# Ranking nanobody variants against human N-alpha-acetyltransferase 20

A loop tyrosine of human N-alpha-acetyltransferase 20 lies at the heart of this binding site, offering a nanobody both a ring to rest against and a hydroxyl to hydrogen-bond with.

Target sequence: MTTLRAFTCDDLFRFNNINLDPLTETYGIPFYLQYLAHWPEYFIVAEAPGGELMGYIMGKAEGSVAREEWHGHVTALSVAPEFRRLGLAAKLMELLEEISERKGGFFVDLFVRVSNQVAVNMYKQLGYSVYRTVIEYYSASNGEPDEDAYDMRKALSRDTEKKSIIPLPHPVRPEDIE

Starting nanobody: QVQLVESGGGLVQPGGSLRLSCAASGFRFRRSIMNWVRQPPGKGLEWVSGISGRNRDKVYADSVEGRFTIIRDNDKKMVYLQMTSLKTEDTAVYYCAKDNGNYGENPEEYFDHEGQGTQVTVSS

Predicted structure:
Amino acid sequence: MTTLRAFTCDDLFRFNNINLDPLTETYGIPFYLQYLAHWPEYFIVAEAPGGELMGYIMGKAEGSVAREEWHGHVTALSVAPEFRRLGLAAKLMELLEEISERKGGFFVDLFVRVSNQVAVNMYKQLGYSVYRTVIEYYSASNGEPDEDAYDMRKALSRDTEKKSIIPLPHPVRPEDIE
Amino acid sequence: QVQLVESGGGLVQPGGSLRLSCAASGFRFRRSIMNWVRQPPGKGLEWVSGISGRNRDKVYADSVEGRFTIIRDNDKKMVYLQMTSLKTEDTAVYYCAKDNGNYGENPEEYFDHEGQGTQVTVSS
């Protein structure tokens, strides 16, 4: 019934609003095209039988192999409200984690608003833990203060000693993240 | 009215470094996706790098990945492009550009670039 398939350029040009909720960042076309060109396997859409977009995940592989920082990164995960609670977010995350395992990554990471407790709890249930806090990572609107992010990580099998998820004691600024 | 003022260009030798600056005004800077685009001599616009508005995600064209870094300062309404390991093919007029939300096949179709640009010349 639900189809999980590669996101394509046609999806970008046919969907005027690819984001399914107000908290998901909407990027410009150059941004999405870079992900499609370099990490097409990390760009997966869930499609209803009628072709309706139910959700998607967009990610990349990055980091230094020499420093044991090679990892998968979840750039965006969006599930339409009417399709939530069907386990779709967990399935999309599982696919990205499997791809990251095959690529020899040490961990998977993501950023999430500290105020988004629903998402934070979901990621914890999926095996993610807070690695550090990033001060004012998210820009606010309407005169509100900028919001911090949690940098959350899940170790993959290549990180046998779980070194990648040992939390850092001090918050960092966005400029200090590689 | 959207205003984008680029600066920091110049003449530099191959392997050299420059930092371009863009002062922005007249729009909601914190929410806007900001980009650098360039126009090499006798050619059309080429997208170089982008940085998201609501968070700090960054992307780069293949030709500059690993050499250029895009930076934003929301308090000062500034965008920077830190360029290192410059090559002769980086010679261009560089423009700071606001993503306008349009879709299309050409960079001109997705960007508002209102400034005069800043010239970067890389030669021996």

That tyrosine is the target's Y27, initially met by binder I33, S52, N55 and D57. Nearby, the target presents a largely hydrophobic helix, I29 to Y35, and a more polar loop, E136 to D146. Numbering is sequential along each chain and follows no antibody scheme.

Every structure here, and every gain, loss or tie, is computed rather than measured. Each design is built from and compared with the current lead, the best variant so far.

## G104S

Binder G104, in CDR3, only grazes target F13. With G104S in place, binding is expected to increase over the starting nanobody, and this design becomes the current lead.

The serine has no lasting contact with the target, so contacts do not explain the gain. Being less flexible than glycine, it may steady the loop.

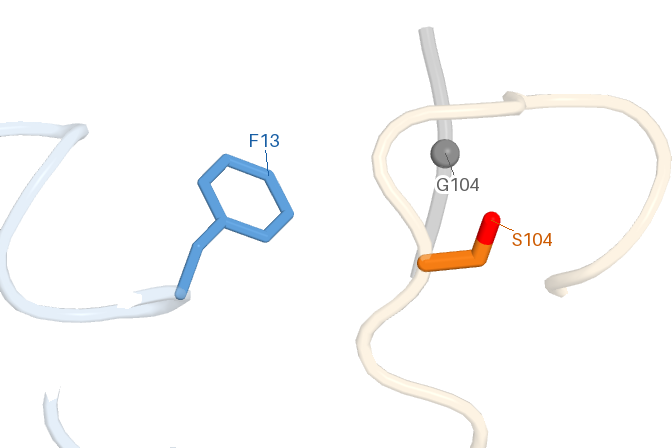
G104S near target F13, with the old side chain gray, the new one orange and the target blue. In every panel, a dashed line is a polar contact in that particular model; the text counts only contacts that most of the models share.

## I33E

At the end of CDR1, binder I33 rests against target Y27 and F31. Carrying I33E, the nanobody is predicted to bind much like the current lead, which stays.

The glutamate keeps F31 and trades the Y27 contact for a hydrogen bond to the target's G28 backbone. That bond may roughly repay the lost packing.

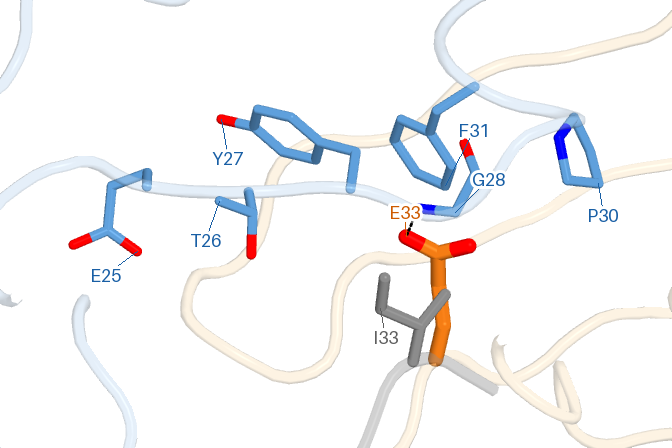
I33E with target Y27, G28 and F31.

## Y110W

Binder Y110, in CDR3, lies against I29 and P30 of the target helix. The computed result for Y110W is tighter binding, and the mutation is carried forward.

Tryptophan retains both contacts and also reaches target L33. Its larger ring probably covers more of this hydrophobic surface.

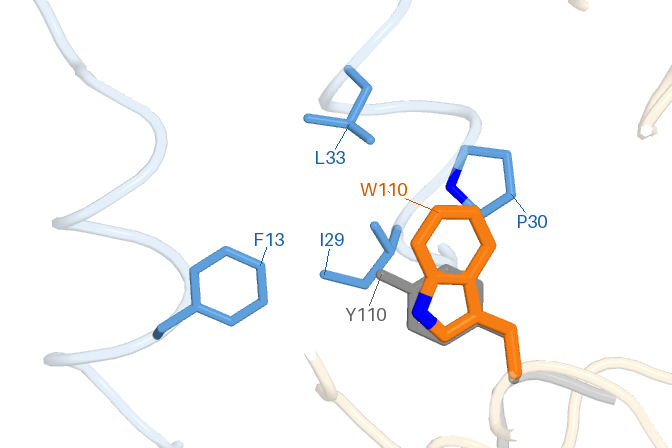
Y110W with target I29, P30 and L33.

## Y103F

In CDR3, binder Y103 touches target I29 and Y32 and hydrogen-bonds to the Y27 backbone. Once Y103F is introduced, binding is expected to fall far below that of the current lead, so tyrosine stays.

Phenylalanine still meets target I29 and Y32 and adds F15 and T26, but the hydrogen bond disappears, and CDR1 contacts shift. The hydroxyl likely anchors the ring in a way that extra packing cannot replace.

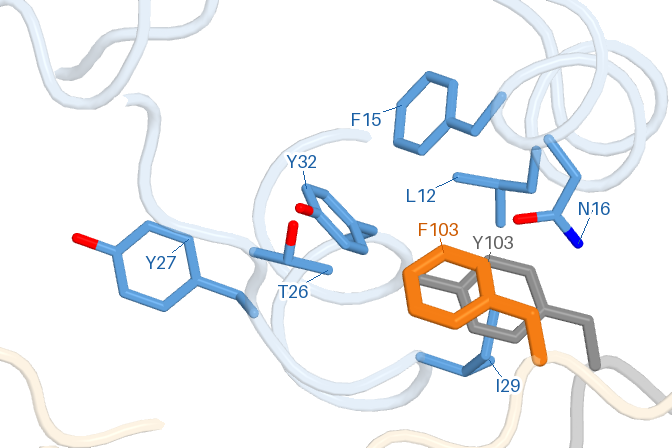
Y103F with target F15, T26, Y27, I29 and Y32.

## R56L

Binder R56, in CDR2, leans on target Y137 and P174. With R56L, the nanobody is modelled to bind about as well as the current lead, and arginine is retained.

Leucine keeps only P174, while the backbone of binder Y60 gains a hydrogen bond to target Q34. In this setting, where arginine supplies only packing, another sizeable side chain seems to serve.

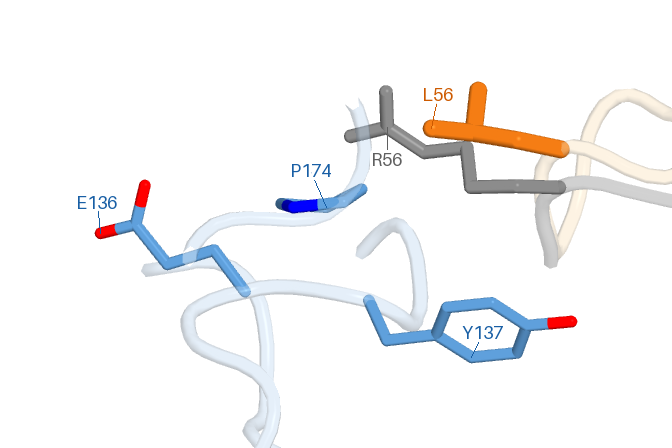
R56L with target Y137 and P174.

## S52T

Binder S52, also in CDR2, nestles among target E25, Y27 and F31. The prediction for S52T is essentially unaltered binding, so the current lead stands.

Threonine contacts Y27 and F31 but no longer E25. There appears to be room for its added methyl group, though no net benefit.

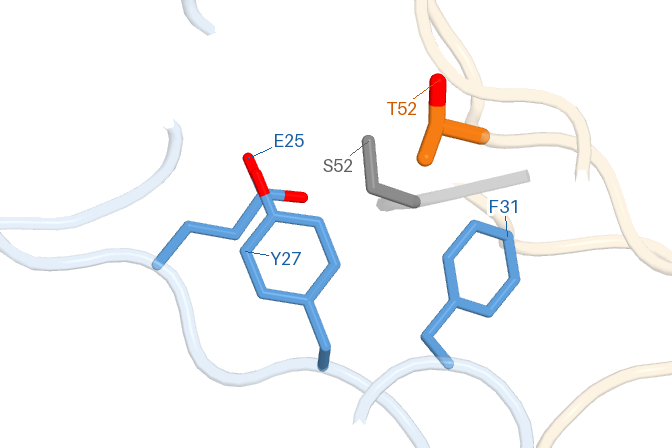
S52T with target E25, Y27 and F31.

## R28T and I33E

In CDR1, binder R28 just brushes target N142, while I33 sits against target Y27. When R28T and I33E are combined, binding is expected to drop sharply relative to the current lead, and the pair is set aside.

Threonine finds no stable partner, and glutamate touches target Y27 and F31 and bonds to the G28 backbone. Binder R30 and R31 lose hydrogen bonds to target S139 and S141, which may contribute. I33E alone is neutral on an earlier lead, but that does not prove R28T responsible.

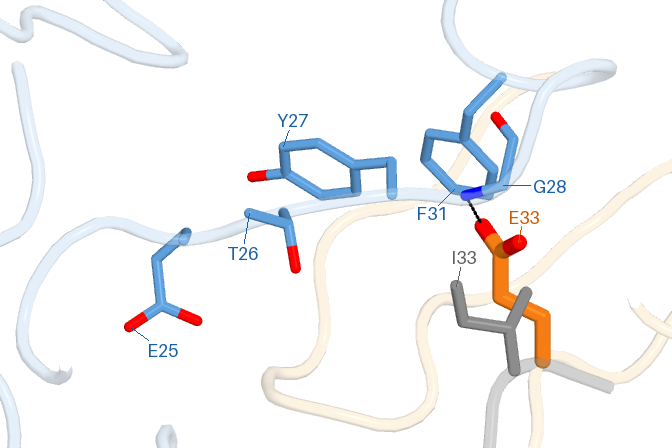
I33E, from the paired design, with target Y27, G28 and F31.

## S52K

S52K puts a long, charged side chain where binder serine meets target E25, Y27 and F31. Carrying it, the nanobody is predicted to bind worse than the current lead, so serine remains.

Lysine forms a salt bridge with target E25, bonds to the T26 backbone and touches Y27. However, neighbouring binder G53 loses its backbone hydrogen bonds to target E25 and S139. A site that accepts serine or threonine may be too cramped for lysine, whatever its charge.

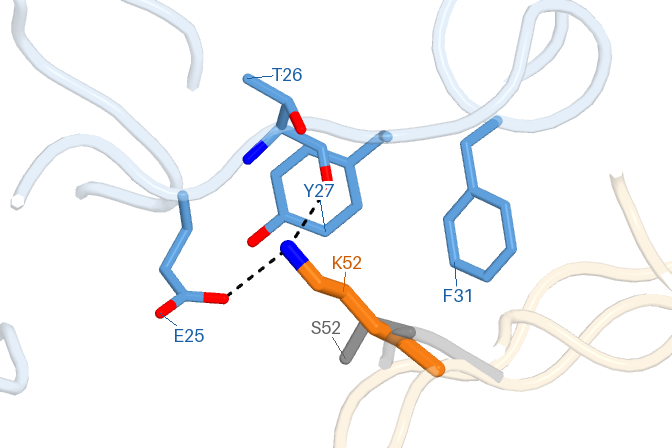
S52K with target E25, T26 and Y27.

## D57Q

Binder D57, in CDR2, lies against target Y27 and hydrogen-bonds to both Y27 and Y137. Computed binding for D57Q is about unchanged, and the mutation is not adopted.

Glutamine keeps the Y137 bond, loses the one to Y27, and rests on target Y27, F31 and T75. Broader packing plausibly offsets the missing bond.

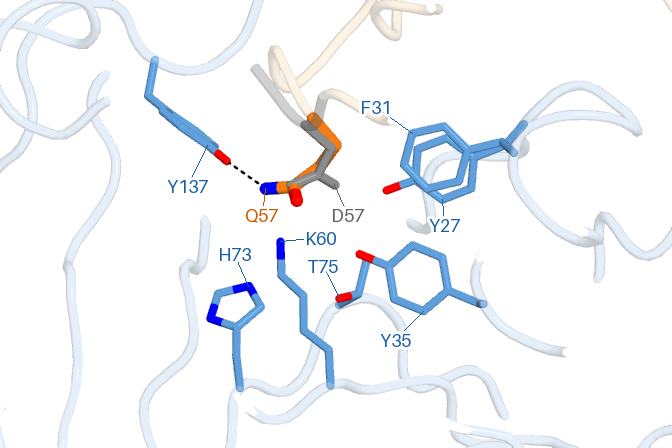
D57Q with target Y27, F31, T75 and Y137.

## R30N

In CDR1, binder R30 makes a salt bridge with target D146 and a backbone hydrogen bond to S139. With R30N in place, binding is expected to stay level with the current lead, which is kept.

Asparagine merely skims target S139 and A140. The salt bridge may be worth little, as is common when water competes for the charges, or a new bond from binder R28 to target S141 may compensate.

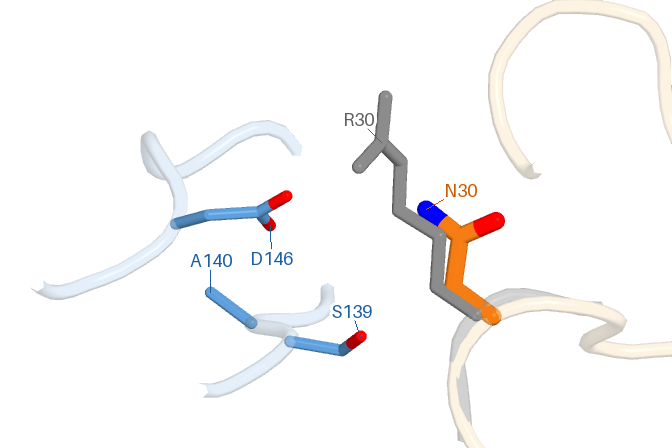
R30N with target S139, A140 and D146.

## I33E and R54G

Binder I33 contacts target Y27. In CDR2, binder R54 engages target E25 through packing, a salt bridge and a backbone hydrogen bond, and pairs backbone to backbone with S139. Carrying I33E and R54G, the nanobody is predicted to bind better, and this design becomes the current lead.

Glutamate bonds to the target's G28 backbone and touches F31. Glycine gives up E25 but preserves the S139 bond, while binder R56 gains hydrogen bonds to target Y137 and S139. Glycine may let CDR2 settle against that loop, but R54G is not tested alone, so the credit belongs to the pair.

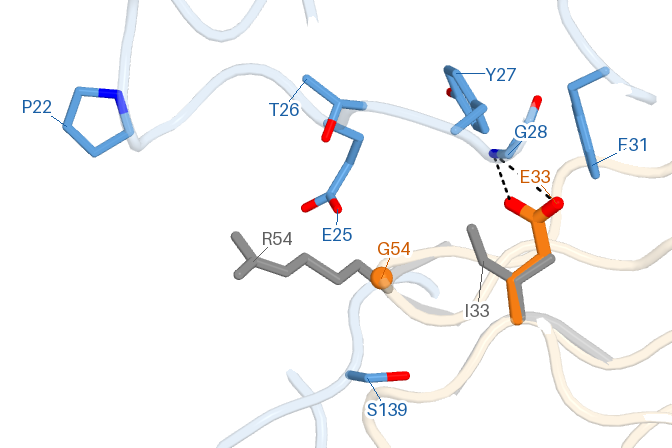
I33E and R54G with target E25, Y27, G28, F31 and S139.

## R28T

In the current lead, binder R28 hydrogen-bonds to target S141. The calculation for R28T gives roughly unaltered binding, so arginine stays.

Threonine makes no persistent target contact, suggesting that the bond is dispensable here. Binder T28 and E33 fare far worse alongside R54 than they do here alongside G54, so a mutation's effect appears to depend on its background.

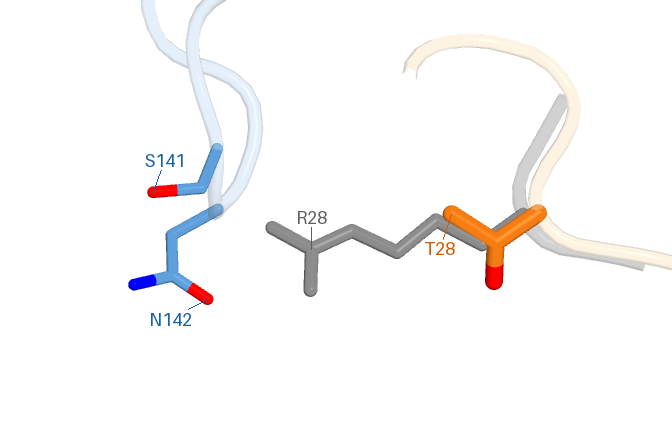
R28T with target S141 and N142.

## E33M

Binder E33 bonds to the backbone of target G28 and lies against F31. Once E33M is made, binding is expected to dip slightly below that of the current lead, and glutamate is retained.

Methionine touches target Y27 and F31, as isoleucine does, but lacks the G28 bond. Hydrophobic packing seems to recover most of that bond's value.

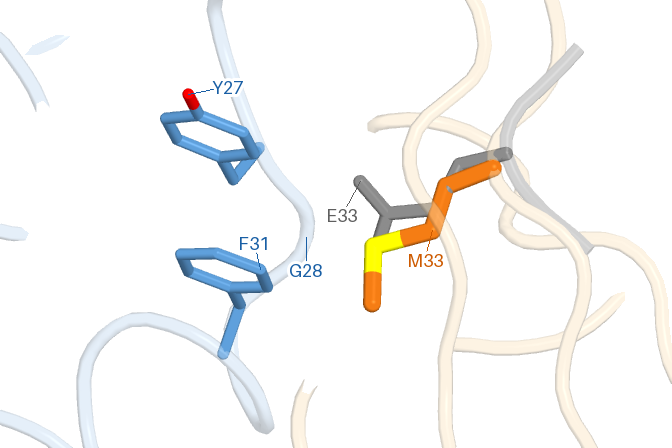
E33M with target Y27, G28 and F31.

## R56G

Binder R56 now hydrogen-bonds to target S139 and the backbones of E136 and Y137, forms a salt bridge with D146, and rests on Y137 and P174. With R56G, the nanobody is modelled to bind worse than the current lead, which stands.

Glycine holds none of these contacts. The earlier tie with leucine probably reflects both its retained P174 contact and a lead in which arginine has no such polar network to lose.

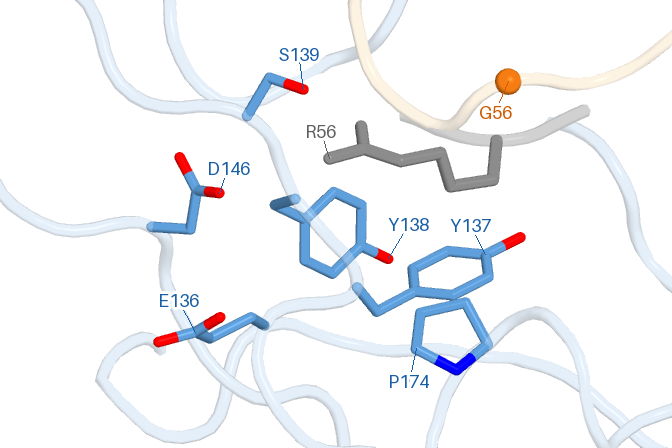
R56G with target E136, Y137, S139, D146 and P174.

## N55M and R56Y

Binder N55 hydrogen-bonds to target Y27 and touches E25, Y137 and Y138, while binder R56 holds the polar loop and P174. The computed outcome for N55M with R56Y is weaker binding, and neither is kept.

Methionine preserves the packing and adds a backbone bond to target Y137, but tyrosine reaches only P174. Target Y27 loses its hydrogen bonds to binder positions 55 and 57. Lost polar contacts are a likely cause, though the two mutations' effects cannot be separated.

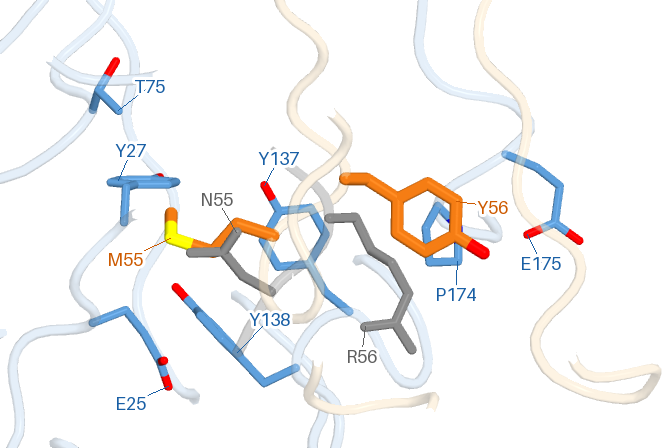
N55M and R56Y with target E25, Y27, Y137, Y138 and P174.

## The final design and what this target favors

The top-ranked variant carries I33E, R54G, G104S and Y110W. It is predicted to bind far better than the start, and its interface is modelled with confidence.

Final nanobody: QVQLVESGGGLVQPGGSLRLSCAASGFRFRRSEMNWVRQPPGKGLEWVSGISGGNRDKVYADSVEGRFTIIRDNDKKMVYLQMTSLKTEDTAVYYCAKDNGNYSENPEEWFDHEGQGTQVTVSS

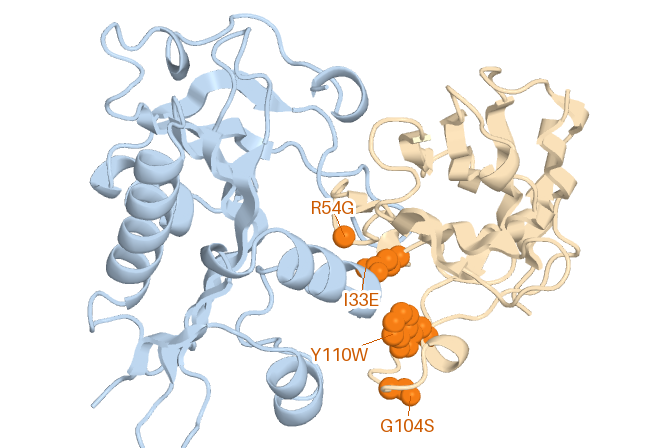
The final complex, with the target pale blue, the binder pale orange and the side chains that differ from the start as orange spheres.

Against the target helix, the predictions favor broad hydrophobic cover: tryptophan at binder position 110, accompanied by W47, V59 and F111. Position 103 needs tyrosine's hydroxyl, and serine is preferred to glycine at 104.

Around target Y27 and the polar loop, they favor a small residue at binder position 52, E33 together with G54, and hydrogen-bonding side chains at 55 to 57, notably arginine at 56 in that background. Binder positions 28 and 30 can tolerate losing arginine, though at 28 this depends on context.

The predictions argue against phenylalanine at 103, lysine at 52, T28 with E33 while R54 remains, and stripping the polar contacts from 55 and 56.